# An antibody Fv against a Brevibacillus maturase

The surface that the binder covered on this Brevibacillus maturase consisted of a group of strands, an arginine-bearing loop between two of them, and a helix near the N-terminus. The binder was an antibody Fv, and its heavy and light chains both reached this surface. All structures and binding effects described here were computed, and none was measured.

Target sequence: MERDGQAAKGEQELLRLYILFGLLFRAVMADWERMRQVPLKLSYHWLFEELSRWAERQHHRLRRHLRQRGCVLLSARREQGVYVVQYRLRGYVREAVYFIEVLRAECQELVRLWIMQQHVLRQDPGAMGPERHARQIGREEEGEKAT

Starting binder: VH: QVQLQQSDAELVKPGASVKISCKASGYTFANDQMHWVKQKPEQGLEWIGYIYPNVDYTKYNEKFKGKATLTADKSSSTAYMQLNSLTSEDSAVYFCKMIDFDYWGQGTTLTVSS VL: DIVMTQSQKFMSTSLGNRVSVTCKASQNINKYVAWFQQKPGQSPKTLIYSASTRYSGVPDRFTGSGSGTDFTLTINNVQSEDLAEYFCQQGYTIPLTFGGGTKLEIK

A model of the two together, with the target as the first chain:
Amino acid sequence: MERDGQAAKGEQELLRLYILFGLLFRAVMADWERMRQVPLKLSYHWLFEELSRWAERQHHRLRRHLRQRGCVLLSARREQGVYVVQYRLRGYVREAVYFIEVLRAECQELVRLWIMQQHVLRQDPGAMGPERHARQIGREEEGEKAT
Amino acid sequence: QVQLQQSDAELVKPGASVKISCKASGYTFANDQMHWVKQKPEQGLEWIGYIYPNVDYTKYNEKFKGKATLTADKSSSTAYMQLNSLTSEDSAVYFCKMIDFDYWGQGTTLTVSS
Amino acid sequence: DIVMTQSQKFMSTSLGNRVSVTCKASQNINKYVAWFQQKPGQSPKTLIYSASTRYSGVPDRFTGSGSGTDFTLTINNVQSEDLAEYFCQQGYTIPLTFGGGTKLEIK
Repeated sequence: MERDGQAAKGEQELLRLYILFGLLFRAVMADWERMRQVPLKLSYHWLFEELSRWAERQHHRLRRHLRQRGCVLLSARREQGVYVVQYRLRGYVREAVYFIEVLRAECQELVRLWIMQQHVLRQDPGAMGPERHARQIGREEEGEKAT
Repeated sequence: QVQLQQSDAELVKPGASVKISCKASGYTFANDQMHWVKQKPEQGLEWIGYIYPNVDYTKYNEKFKGKATLTADKSSSTAYMQLNSLTSEDSAVYFCKMIDFDYWGQGTTLTVSS
Repeated sequence: DIVMTQSQKFMSTSLGNRVSVTCKASQNINKYVAWFQQKPGQSPKTLIYSASTRYSGVPDRFTGSGSGTDFTLTINNVQSEDLAEYFCQQGYTIPLTFGGGTKLEIK
């Protein structure tokens, strides 16, 4: 069997991302709740809804990957500037520990990446109007049926 | 390949302190737990605690709080265990161990004599 | 703290025989037990984790079984190099705790 060092590195990265998307989802939901209590001139409901759904989808996807590796999250807690995550892998209870400030910064980076993805996904392949967008949507549906 | 190399055996007097080292070579020092285990002849093994070097986080078996202090130097990939206020009950072989894989240090024999 | 009890401190057998080392947990620990072998003058070596999963490089004659509170390490076709002490460790919860050990003698 190949050394588990490579697998452990992969599991640590998957675990870190899983934690990040879980924290992002909760932060977005908390901020959304707070924003509803403030009189604002514009509605940001769509932003929070789409961002939270994306974070939740990634979180669930990563949970499935971790489960396939036999890695299961048990609990998480905050302790004096660190976030301590208890998990099980290869028969042992284990803990992973992160600086909260680093996790916060990384969550902010995830939001930036999400915005970049929205810009790319919404760009029209040419500088054409709605008819080209509608044709592209139709092509994707027809392509899946034809293949 | 992963190796854990511990410091040499120590002979010390009661009341002193000692610092045992465990140098890791190979993969994954900072982002994994380094555990410490005490073995006394005929009394078996006791888990002392672990350190997570990336953030200097430690967790101790309650029996060893105040007795053992775990530290790490990420730049040299070396974990340390300091034992304070030594008594004859601290005479034992001490191992460092990664929780994953079969990576045990060779053991450091501590003899506290008076 | 979870107490891991190995009721036999010593066991004696002949080459080629089958022996079983037992370990009892003071509470349900699911399958979260590991088995170690320690030969005289050496560091412990992992044999089994998660009750029955053999660690890489461990001969097939070593098998683990059990769940809940009662666990067994079985050594089939005992060889002379199996002269060692065997102990269990629970990985279910902190603090991690070990069984008292069972010394296997070959007569």

Numbering runs sequentially along each chain. Binder residues are marked heavy or light, and all others belong to the target. Each step was made on the best design so far and compared with it.

## The strand edge at Arg94 and Glu95

Heavy Gln33→Glu + heavy Asn54→Leu was expected to raise affinity for the target. In CDR-H1, heavy Glu33 kept the glutamine's hydrogen bond to the Glu95 backbone, and also packed against Arg94 and formed a salt bridge with it. Neighbouring heavy Asp32 gained a salt bridge to the same arginine. Heavy Leu54, in CDR-H2, only grazed Val97, Tyr98 and Phe99, much as the asparagine had grazed Phe99. Charge pairing was a plausible source of the gain, but neither edit was tested alone. Both were carried forward.

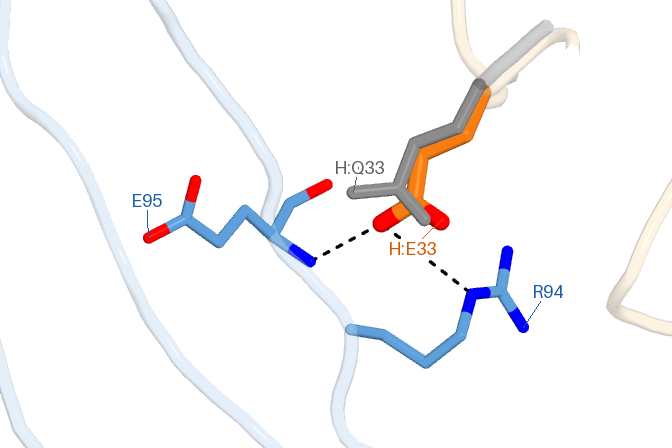
Heavy Gln33→Glu beside Arg94 and Glu95, with the old side chain in gray, the new one in orange and target residues in blue. Throughout, dashed lines are the polar contacts of just the one model drawn; the discussion ignores those that don't recur across predictions.

## The Arg90–Gly91 loop and the periphery

For the light Ser50→Asn variant, predicted binding was on par with the best design so far. Serine and asparagine at this CDR-L2 position each hydrogen-bonded to the Gly91 backbone, suggesting that either small polar side chain could serve. The serine stayed.

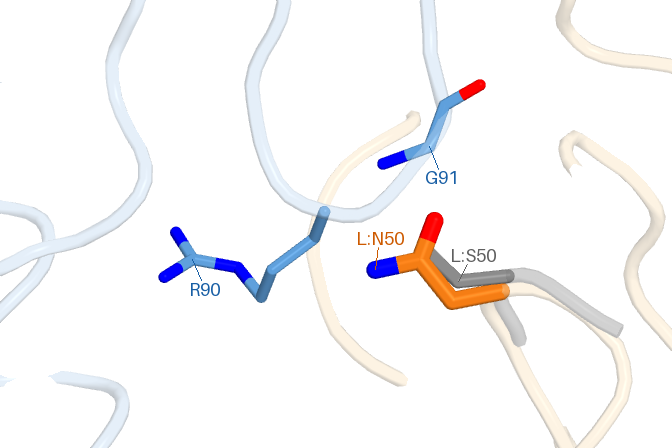
Light Ser50→Asn beside Arg90 and Gly91.

Light Tyr32→Leu, in CDR-L1, was judged by computation to give an impaired binder. Leucine still lay against Arg88 and Gly91, but a branched side chain may have covered them less well than a flat ring. Farther away, the salt bridges from heavy Glu33 to Arg94 and from heavy Lys59 to Glu95 disappeared. The edit was dropped.

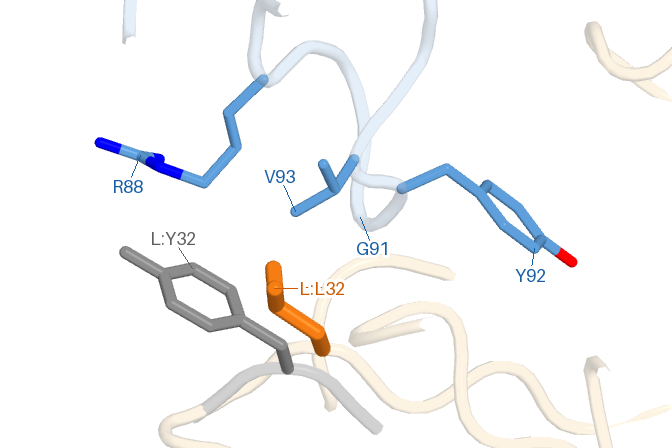
Light Tyr32→Leu with Arg88, Gly91, Tyr92 and Val93.

The binder bearing heavy Gly26→Pro + light Arg54→Phe was predicted to hold the target less well than the best design so far. Neither position, in CDR-H1 and CDR-L2 respectively, touched the target consistently before or after, so the contacts did not explain the loss. Neither edit was kept.

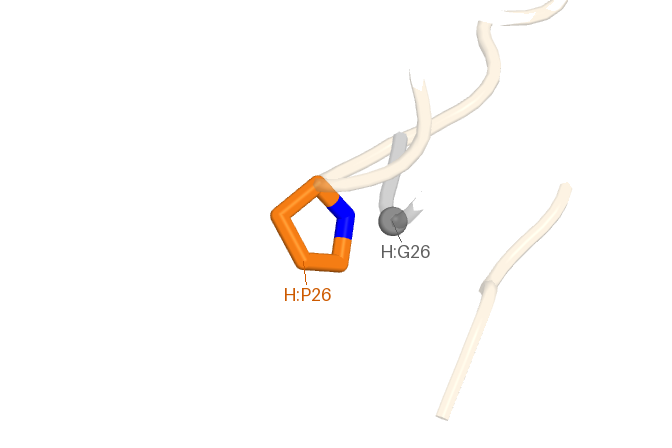
Heavy Gly26→Pro, with the old binder laid onto the new pose and no target residue close enough to be drawn.

## The Val97 patch and the Arg88–Gly91 stretch

The modelled effect of heavy Val55→Thr on binding was positive. The valine in CDR-H2 had rested on Val82, Val97, Tyr98 and Phe99. Threonine, nearly the same shape, preserved this packing and added a hydrogen bond to the Val97 backbone, which probably explained the gain. Elsewhere, heavy Gly26 and heavy Tyr27 reached Lys9, and light Tyr55 hydrogen-bonded to Asp4. The edit was carried forward.

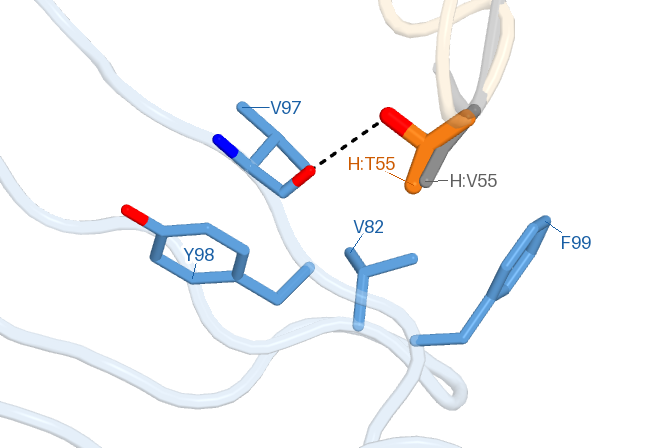
Heavy Val55→Thr among Val82, Val97, Tyr98 and Phe99.

With light Tyr49→Arg, the predicted interface was about as good as that of the best design so far. This framework position lay against Arg90 with either side chain, despite the new like charge. The Lys9 contacts and the hydrogen bond from light Ser50 to Gly91 were lost at no evident cost. The tyrosine was retained.

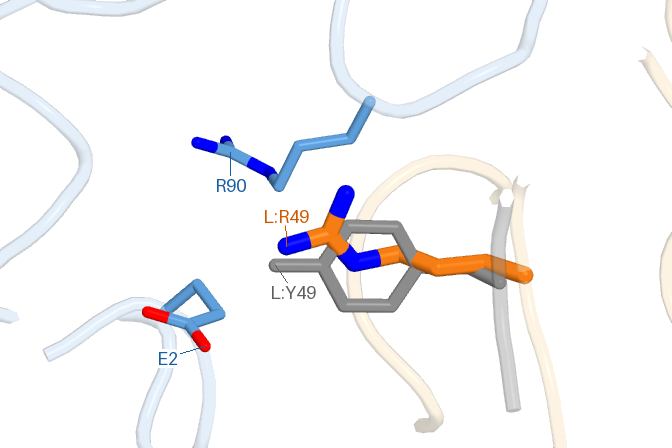
Light Tyr49→Arg with Glu2 and Arg90.

Heavy Thr55→Ile was expected to lower affinity sharply. Isoleucine still met Val82, Val97 and Phe99, but lost the contact with Tyr98 and had no hydroxyl for the Val97 backbone. Light Tyr55 also let go of Asp4. Taken with the valine result, this suggested a site that suited a compact side chain, ideally one able to hydrogen-bond. Threonine remained.

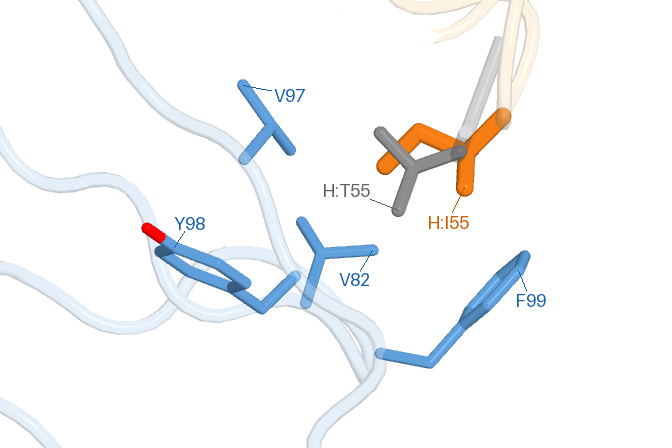
Heavy Thr55→Ile among Val82, Val97, Tyr98 and Phe99.

For the light Tyr32→Phe variant, computed binding matched that of the best design so far. Phenylalanine covered Arg88 and Gly91 as tyrosine had, while the distant Lys9 contacts and the bond from light Tyr55 to Asp4 lapsed. Since leucine had fared worse here, the aromatic ring appeared to matter more than the hydroxyl. The edit was not adopted.

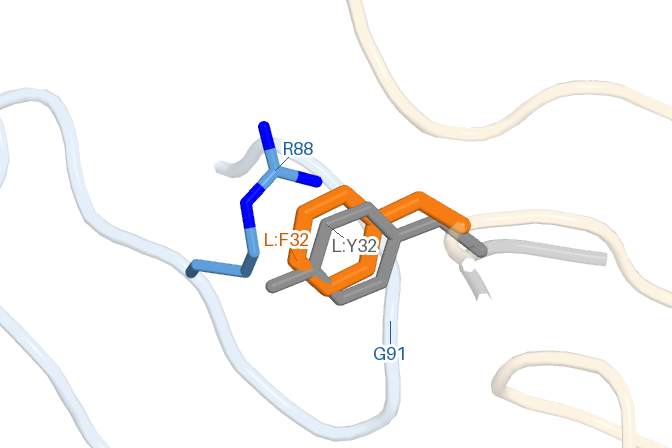
Light Tyr32→Phe against Arg88 and Gly91.

## The N-terminal helix

Heavy Asp32→Leu was predicted to give an improved binder. This CDR-H1 residue gave up its salt bridge to Arg94 and instead packed against Gln12 on the helix. Heavy Tyr103 gained a hydrogen bond to Asp4 and heavy Tyr57 packed on Val82, while the Lys9 contacts and the bond from light Tyr55 to Asp4 were lost. Arg94 still had heavy Glu33 and heavy Asp100 as partners, so a third carboxylate may have been worth less than nonpolar contact with the helix. The edit was carried forward.

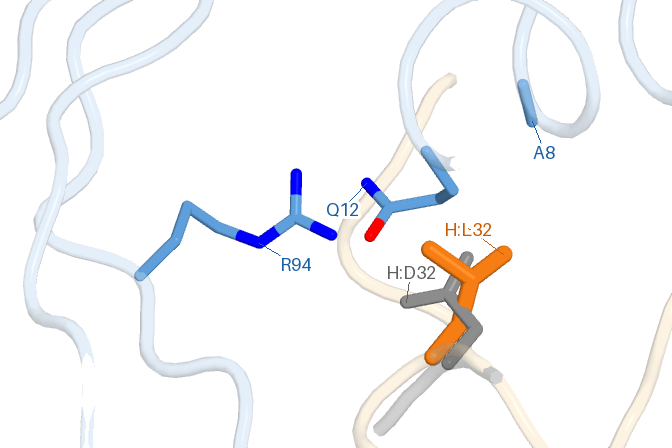
Heavy Asp32→Leu with Ala8, Gln12 and Arg94.

In the model, the binder bearing light Tyr55→Arg held the target about as well as the best design so far. The CDR-L2 tyrosine had by now only brushed Asp4, whereas arginine formed a salt bridge with it. Such a pair may barely repay the cost of displacing water and ordering a flexible side chain. The tyrosine was kept.

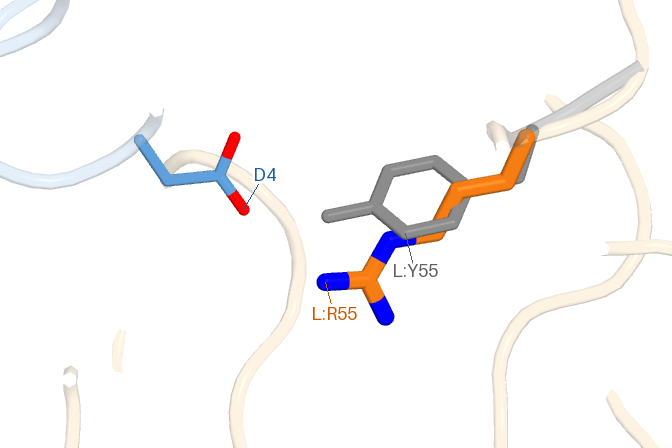
Light Tyr55→Arg beside Asp4.

## The strand from Tyr92 to Val97

The computed effect of heavy Tyr52→Lys + light Tyr49→Asp on binding was strongly negative. In CDR-H2, heavy Tyr52 had covered Ala96 and Val97. Lysine kept Val97 and hydrogen-bonded to the Glu95 backbone, but left Ala96. Light Asp49 scarcely reached Arg90, despite its complementary charge. Heavy Glu33 also lost its packing on Arg94 and Glu95, and heavy Tyr50 its packing on Glu95. The loss could not be assigned to either edit alone, and both were discarded.

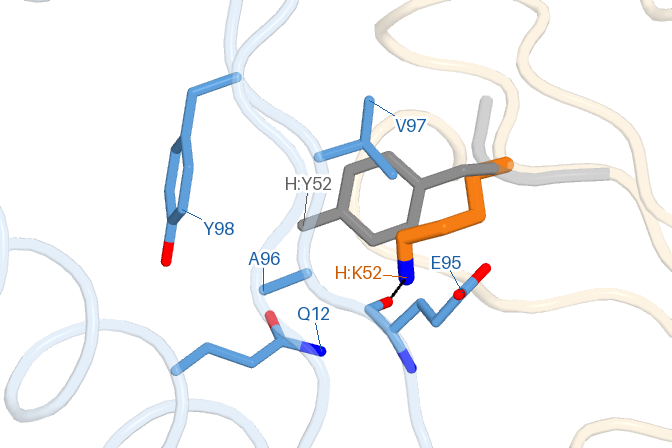
Heavy Tyr52→Lys with Gln12, Glu95, Ala96, Val97 and Tyr98.

With heavy Tyr52→Val, the predicted interface was poorer than that of the best design so far. Valine touched Val97 but not Ala96, and the hydrogen bond from heavy Thr55 to the Val97 backbone disappeared. The broad ring probably both spanned the strand and helped to seat its own loop. Tyrosine stayed.

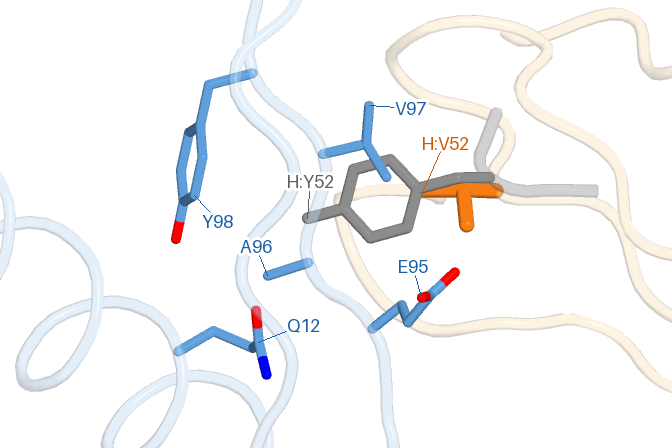
Heavy Tyr52→Val with Gln12, Glu95, Ala96, Val97 and Tyr98.

Light Ala34→Gly was expected to leave affinity intact. Removing this CDR-L1 methyl group ended a contact with the target's Tyr92. That contact was apparently dispensable, perhaps because heavy Ile99 and light Gln89 also held the ring. The edit was not carried forward.

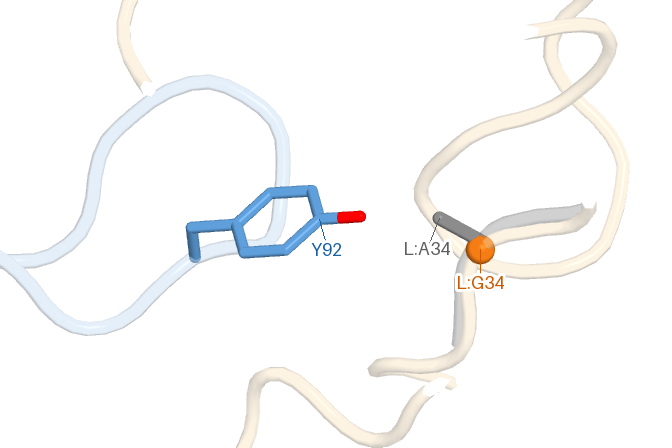
Light Ala34→Gly beside the target's Tyr92.

For the light Tyr92→Pro variant, predicted binding was weaker than that of the best design so far. In CDR-L3, the backbones of light Tyr92 and light Gly91 had both hydrogen-bonded to Arg88. With proline, which only skimmed the target's Gly91 and Val93, both bonds vanished, and a new one from light Tyr32 to Arg88 did not make up for them. Proline's constrained backbone probably reshaped the loop. The edit was dropped.

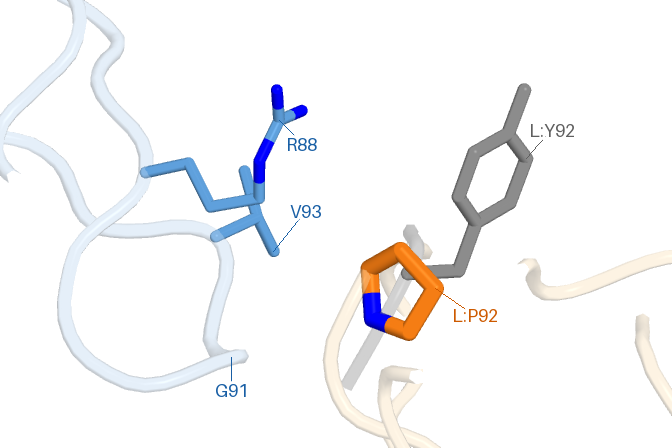
Light Tyr92→Pro with the target's Arg88, Gly91 and Val93.

## The whole interface

The best design overall carried heavy Asp32→Leu + Gln33→Glu + Asn54→Leu + Val55→Thr, with the light chain unchanged. It was predicted to bind far better than the starting design, through a confidently modelled interface.

Final binder: VH: QVQLQQSDAELVKPGASVKISCKASGYTFANLEMHWVKQKPEQGLEWIGYIYPLTDYTKYNEKFKGKATLTADKSSSTAYMQLNSLTSEDSAVYFCKMIDFDYWGQGTTLTVSS VL: DIVMTQSQKFMSTSLGNRVSVTCKASQNINKYVAWFQQKPGQSPKTLIYSASTRYSGVPDRFTGSGSGTDFTLTINNVQSEDLAEYFCQQGYTIPLTFGGGTKLEIK

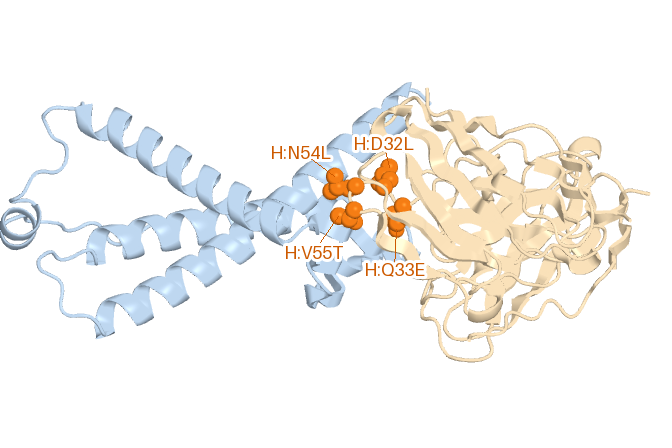
The final complex, with the target in pale blue, the binder in pale orange and the side chains that differ from the start as orange spheres.

The predictions favored a binder that followed the strand from Tyr92 to Phe99, with a broad ring at heavy 52 over Ala96 and Val97, and a compact hydroxyl-bearing residue at heavy 55 bonded to the Val97 backbone. Carboxylates at heavy 33 and heavy 100 paired with Arg94, while heavy 32 did better as a leucine facing Gln12. Heavy Tyr50, Tyr57, Lys59, Ile99 and Phe101 supplied further contacts but were never varied.

On the light chain, the predictions favored an aromatic ring at position 32 and a CDR-L3 backbone able to hydrogen-bond to Arg88. Light 34, 49, 50 and 55 tolerated the single edits tried without gain. The changes to avoid were extra nonpolar bulk at heavy 55, loss of the ring at heavy 52 or light 32, and proline at light 92. A new salt bridge did not by itself ensure better predicted binding.